Researcher: The target is a DUF2508 domain-containing protein from Clostridiaceae. Its site is mostly helical, mixing hydrophobic and charged side chains.

Target sequence: MNKNRILNILFENVKYTNEQREILDELERAKLEWKIASEYFEQVNEPELIDYAIYKEETAKAKFMHYLSKAKEKDIEIDYKYCLNRFSS

Starting 77-residue minibinder: SLLEEAEELFEEILEAIATMPPDEAMEESMRLAHNFAESVKETSDDPDERYAASDLVYDIPIFASLTLDKLAKEANQ

Structure prediction before any mutation:
């Protein structure tokens, strides 16, 4: 619950609405799907699976771009310290 | 420390964002992050440090895009 105080400092008392939280959750999932698809493509050895890997990556990227656009529309802000918060105290 | 080096990476990214068109700034930001992760792999034997640097690369597109959008909204007419 008390992960890092950076969110509170950077975003003025954590003003995320439920809608903003949903967008951030989906954006994080899409980012992770993209990472996984990219890593799968690097590991695939079967020629028939290369097209599948490309489609998975394109799908994840499109979903990422969609939720990133929604984050911009809702004025969601992220500071670089938020990106580092799990490694800092 | 790795945290200080990562903060320096983000300062370099902010400078790139300030000096480039958005599409170029995004590409440069990801290049800088990738180079940072490769440098950590070359200089650190600590698996935790290598993982953290590699994982950070995937946060960069979100940070750079939202930062560019915020700066454009604040700086615009």
């Amino acid at each position: 619950m008390n992960k890092n105080r950076i969110l509170n400092i950077l975003f003025e008392n954590v003003k995320y609405t439920n809608e903003q939280r949903e967008i951030l959750d989906e954006l994080e999932r899409a980012k992770l799907e993209w990472k996984i698809a990219s890593e799968y493509f690097e590991q695939v050895n079967e020629p028939e699976l290369i097209d599948y890997a490309i489609y998975k990556e394109e799908t994840a990227k499109a979903k990422f771009m969609h939720y990133l656009s929604k984050a911009k529309e809702k004025d969601i802000e992220i500071d670089y310290k938020y990106c580092l918060n799990r490694f800092s105290s | 420390s790795l945290l200080e080096e990562a903060e320096e990476l983000f300062e370099e990214i902010l400078e790139a964002i300030a000096t480039m068109p958005p599409d170029e700034a995004m590409e440069e930001s990801m290049r800088l992050a990738h180079n940072f992760a490769e440098s950590v792999k070359e200089t650190s034997d600590d698996p935790d440090e290598r993982y953290a640097a590699s994982d950070l690369v995937y946060d960069i597109p979100i940070f750079a895009s939202l930062t560019l959008d915020k700066l454009a909204k604040e700086a615009n007419q």

Modeller: Every structure and binding effect here is predicted rather than measured. Mutated positions belong to the binder, and their contact partners to the target.

Researcher: On binder helix 3, D55 forms salt bridges with K35 and R86, L66 touches L68, A71, K72 and I78, and K73 engages K72 and D75. Would D55→E/L66→F/K73→W improve on the start?

Modeller: No, a large predicted setback. The mutant cannot be placed reliably, so contacts offer no explanation.

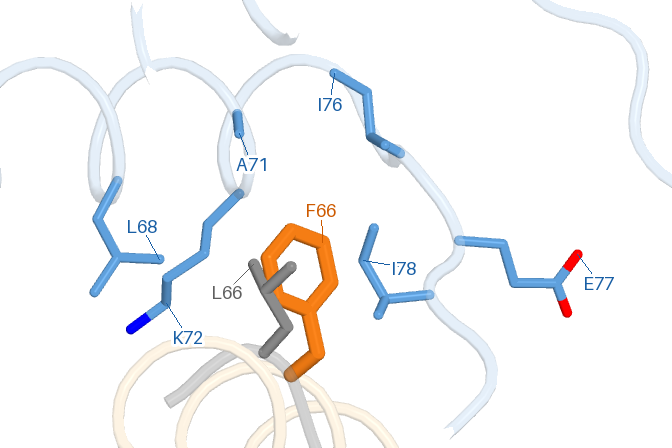
L66→F beside target L68, A71, K72 and I78, with the old side chain gray, the new orange and target residues blue. In every panel, a dashed line is a polar contact in that particular model; the description keeps to bonds found in a majority of the models.

Researcher: Binder D59 pairs with K31 near like-charged E28, while I62 touches L27 and F64. Does D59→K/I62→T help, hurt or do neither?

Modeller: It hurts predicted binding greatly. K59 pairs with E28 instead, but T62 only grazes its hydrophobic neighbours. Lost packing may outweigh the relieved repulsion.

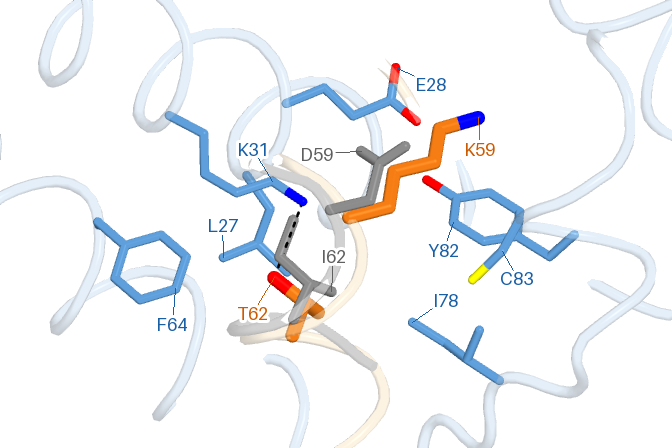
D59→K/I62→T near target L27, E28, K31 and F64.

Researcher: F10, on binder helix 1, touches Y80, C83 and L84; A52 meets F87, and F63 meets Y80. Is F10→I/A52→W/F63→M better, worse or the same?

Modeller: Worse, by prediction. I10 loses C83, while W52 adds L84 and M63 adds C83. Removing both rings beside target Y80 may contribute.

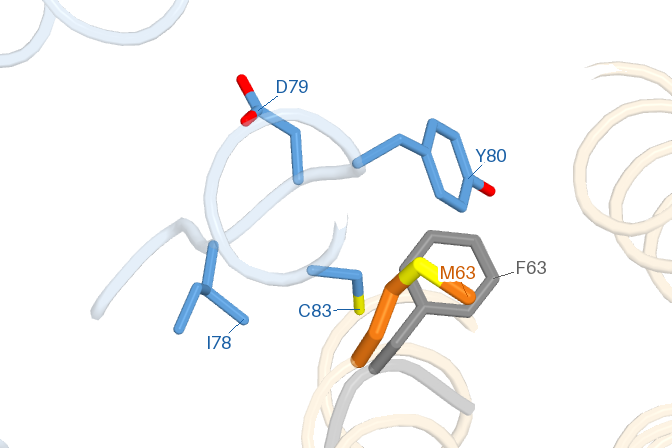
F63→M near target Y80 and C83.

Researcher: Binder L3 rests on L84, and I62 on L27 and F64. What consequence does L3→F/I62→F have?

Modeller: Predicted binding becomes much weaker, although F3 adds F87 and F62 adds L24, L68 and I78. More contact need not mean a better fit.

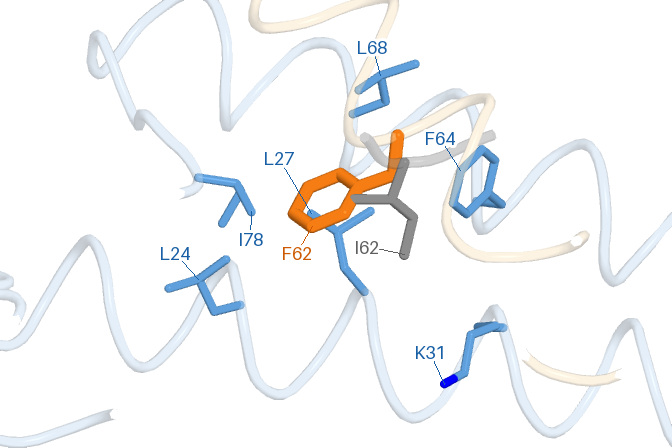
I62→F among target L24, L27, F64 and I78.

Researcher: Binder A6 grazes L84, P61 touches F64, and L66 nestles among L68, A71, K72 and I78. Does A6→K/P61→G/L66→V do anything to binding?

Modeller: Yes, it is predicted to weaken it greatly. K6 hydrogen-bonds to L84's backbone, but G61 loses steady contact and V66 keeps only I78. The smaller residues probably leave hydrophobic surface uncovered.

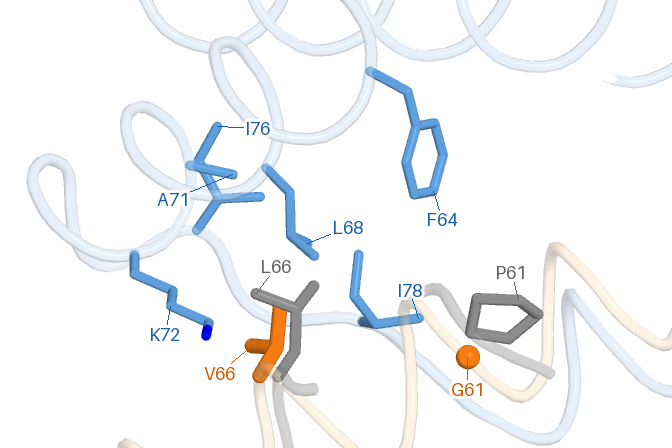
P61→G/L66→V near target F64, L68 and I78.

Researcher: Binder E7 lies against L84, and F63 against Y80. How does E7→W/F63→W alter the interaction?

Modeller: The predicted interaction is greatly diminished, with no dependable bound arrangement. Crowding by the tryptophans is only a guess.

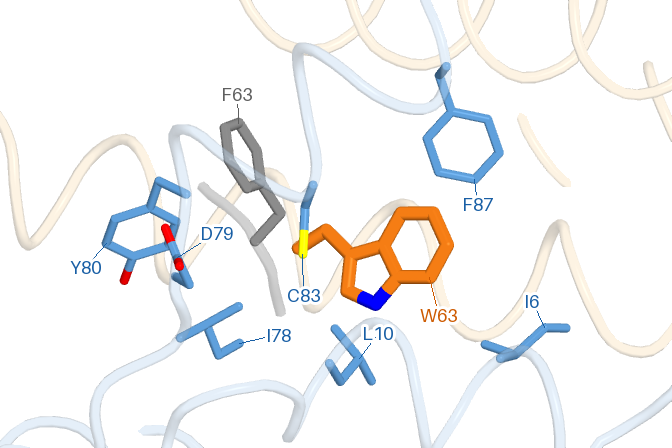
F63→W near target I78, Y80 and C83.

Researcher: Binder A6 and E7 both border L84. Would A6→V/E7→F improve on the running best?

Modeller: No, a predicted setback. V6 touches L84 and F87, and F7 keeps L84, so the contacts don't explain it.

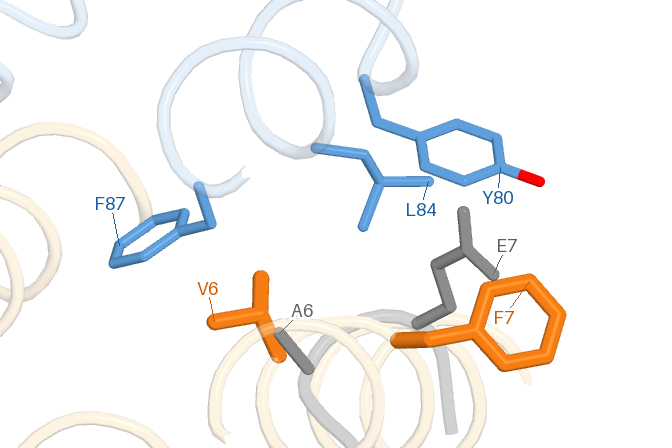
A6→V/E7→F near target L84 and F87.

Researcher: Binder F10 touches Y80, C83 and L84; S65 touches L68 and hydrogen-bonds to K72. How would you rate F10→M/S65→T?

Modeller: It helps predicted binding and becomes the running best. The binder shifts, M10 keeps only Y80, and T65 rests against L68 and K72. Methionine's flexibility or threonine's extra methyl may improve the seating.

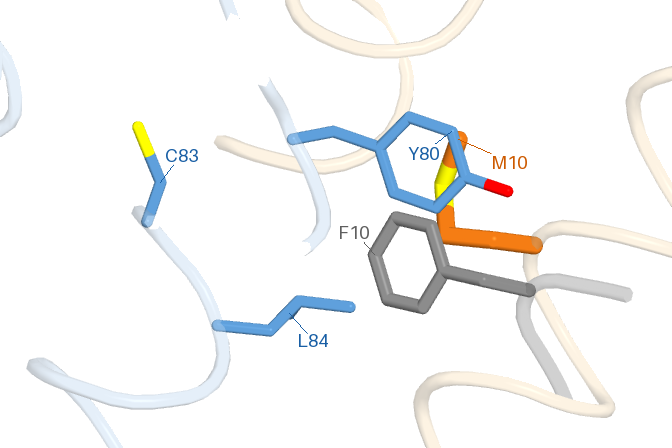
F10→M near target Y80, C83 and L84.

Researcher: Binder D55 now pairs with K35 and touches F87; T65 meets L68 and K72. Is D55→N/T65→S better, worse or the same?

Modeller: Predicted to be worse. The binder shifts, S65 regains its hydrogen bond to K72, and N55 only brushes K31 and K35. An uncompensated salt bridge loss may be responsible.

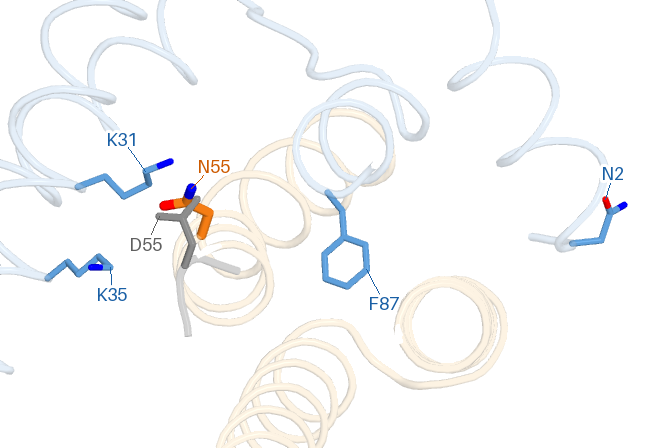
D55→N near target K31, K35 and F87.

Researcher: With binder M10 against Y80, and D55 against K35 and F87, what follows from M10→F/D55→E?

Modeller: Much weaker predicted binding. F10 keeps Y80 and E55 keeps its salt bridge, but loses F87. Other binder contacts with Y80 and L84 vanish, suggesting poorer seating.

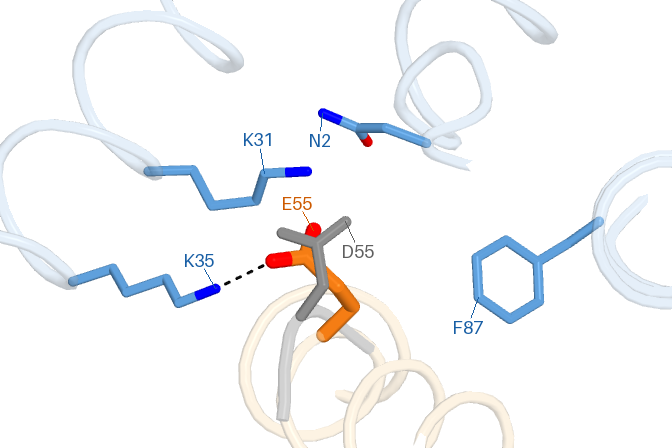
D55→E near target K31, K35 and F87.

Researcher: Binder A52 grazes F87, D55 engages K35 and F87, and P61 skims F64 and L68. Does A52→K/D55→N/P61→Y affect binding?

Modeller: Yes, it strengthens predicted binding, and all three are carried forward. The binder shifts: K52 lies against F87, N55 hydrogen-bonds to K31, and Y61 covers F64, M65 and L68. A ring plausibly suits that hydrophobic patch, though its contribution isn't isolated.

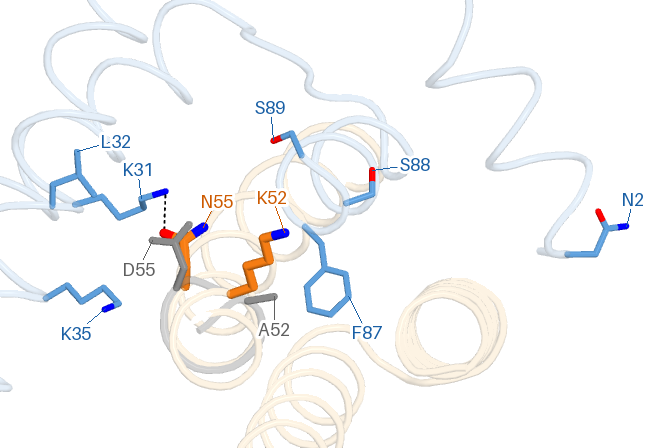
A52→K/D55→N near target K31, K35 and F87.

Researcher: Binder L2 touches F87, L56 touches C83 and F87, and L66 occupies its pocket beside A71. How does L2→Y/L56→N/L66→M alter the interaction?

Modeller: It is sharply diminished in the prediction. Y2 keeps F87 and M66 adds I76, but N56 loses C83. Burying a polar amide there may be costly.

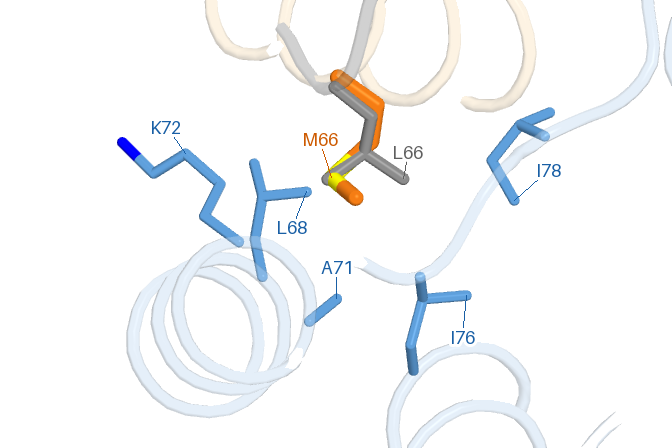
L66→M among target L68, A71, I76 and I78.

Researcher: Binder E7 touches L84, and A18 touches N2, K3 and I6. Would E7→D/A18→S be an improvement?

Modeller: No, a lateral change in predicted binding, so it isn't kept. D7 retains L84 and S18 only I6, suggesting the lost contacts matter little.

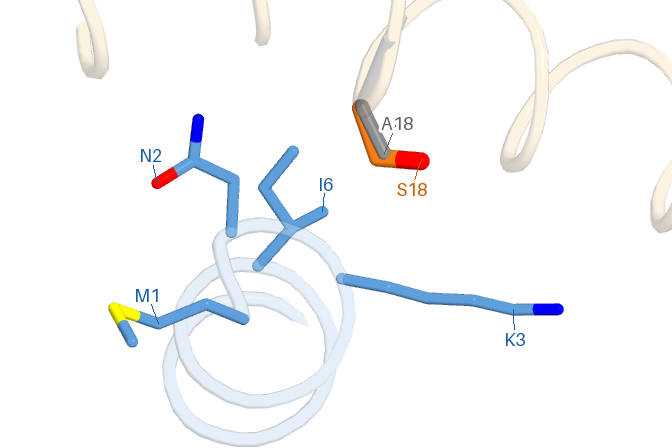
A18→S near target N2, K3 and I6.

Researcher: Binder K52 touches F87, N55 hydrogen-bonds to K31, and F63 contacts I78, D79, Y80 and C83. Does K52→A/N55→D/F63→Y help or hurt?

Modeller: It is predicted to be about neutral and isn't kept. A52 touches R86 and F87, D55 pairs with K31, K35 and R86, and Y63 keeps the same partners. The cost of shedding water may offset those salt bridges.

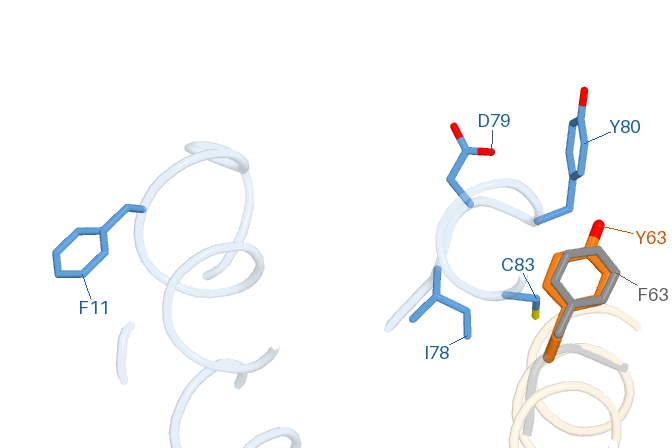
F63→Y near target I78, D79, Y80 and C83.

Researcher: Binder Y51 leans on K35, and F63 on the patch around Y80. How does Y51→D/F63→Y compare with the running best?

Modeller: Better, by prediction, and both are kept. D51 forms a salt bridge with K35 despite nearby target E39, and Y63 also reaches L10. Either could contribute.

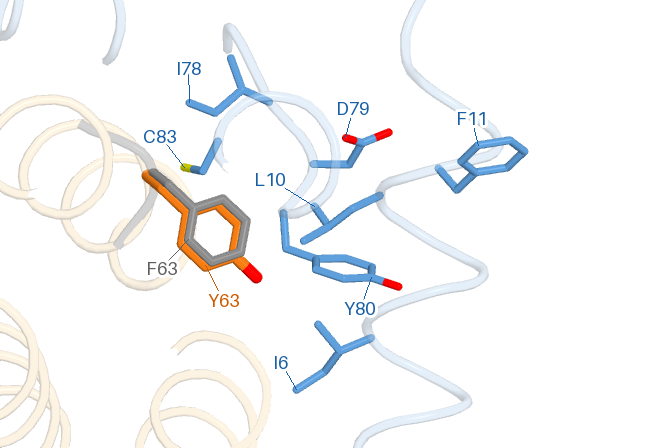
F63→Y near target L10, I78 and Y80.

Researcher: Binder L14 touches Y80, T65 touches L68 and K72, and E42 on helix 2 has no steady partner. What does L14→A/E42→A/T65→S do?

Modeller: Predicted binding is essentially unchanged, so the running best stays. A14 still meets Y80 and S65 keeps L68, so smaller residues apparently suffice.

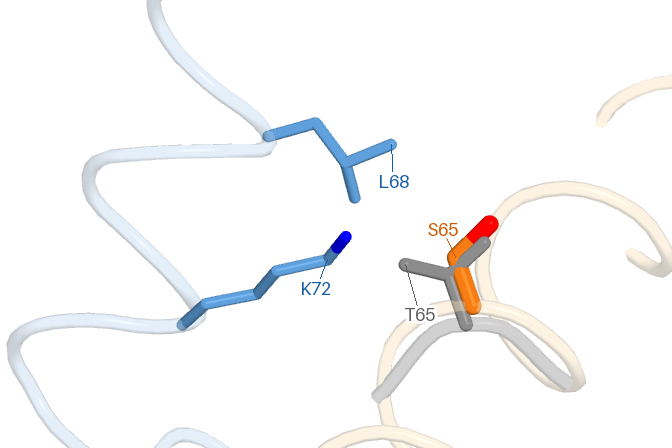
T65→S beside target L68 and K72.

Researcher: Binder L14 meets Y80, and Y61 covers F64, M65 and L68. Does L14→N/Y61→H change binding at all?

Modeller: Not really, it's predicted neutral and isn't kept. N14 grazes Y80, while H61 touches W34 and F64, perhaps substituting one ring's packing for another's.

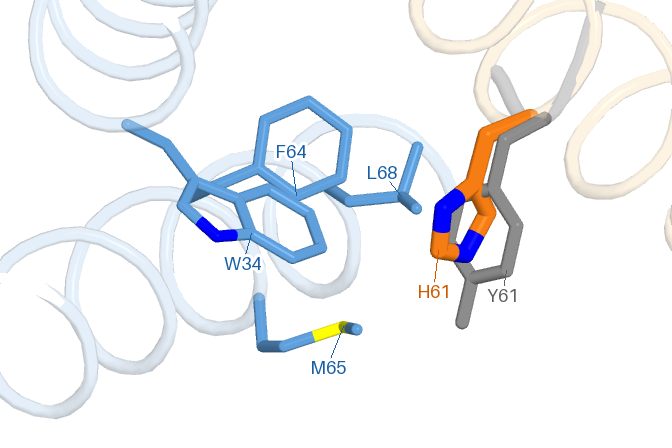
Y61→H near target W34, F64, M65 and L68.

Researcher: Binder D51 pairs with K35, Y61 covers the F64 patch, and D69 touches K72. How does D51→A/Y61→D/D69→S alter the interaction?

Modeller: The predicted interaction is diminished. S69 keeps K72, but A51 hardly reaches K35, and D61 only skims W34, F64 and L68. Losing the salt bridge, the ring or both probably matters.

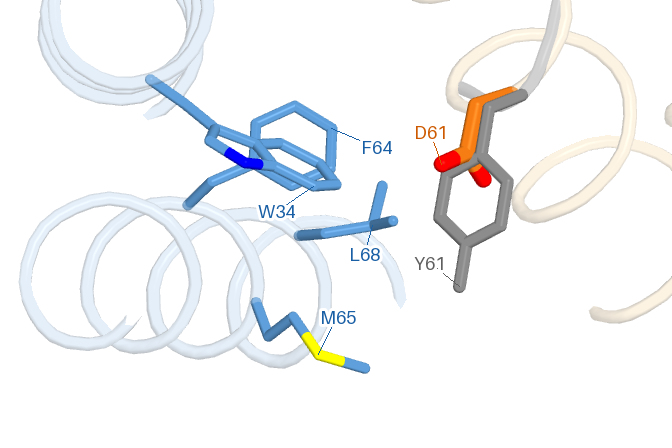
Y61→D near target W34, F64, M65 and L68.

Researcher: Which design is best overall?

Modeller: The one carrying F10→M/Y51→D/A52→K/D55→N/P61→Y/F63→Y/S65→T, predicted to bind far better than the start, with a confidently modelled interface.

Final sequence: SLLEEAEELMEEILEAIATMPPDEAMEESMRLAHNFAESVKETSDDPDERDKASNLVYDIYIYATLTLDKLAKEANQ

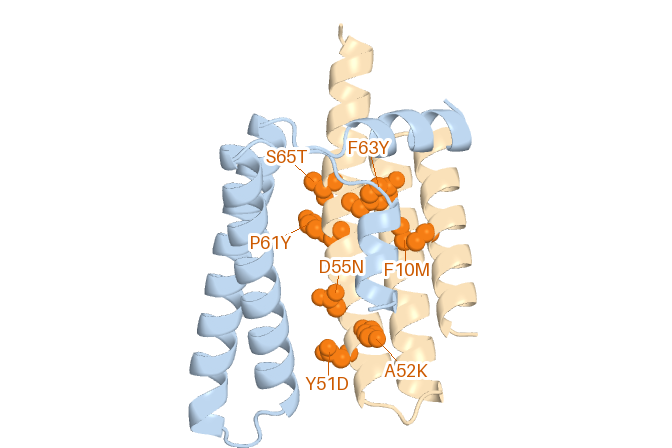
The final complex, with the target pale blue, the binder pale orange and changed side chains as orange spheres.

Researcher: What does this target want from a binder?

Modeller: The predictions favor hydrophobic packing along binder helix 3: L56 against C83 and F87, a ring at 61 over F64, I62 against L27, Y63 beside Y80, and L66 beside L68 and A71. From helix 1, M10 meets Y80. Polar partners flank this core: binder D51 with K35, N55 and D59 with K31, and K73 with D75.

They disfavor mutants that replace binder I62 or L66, or put glutamate at 55, asparagine at 56, or glycine or aspartate at 61. Since these mutations came in groups, each single-position preference remains an inference.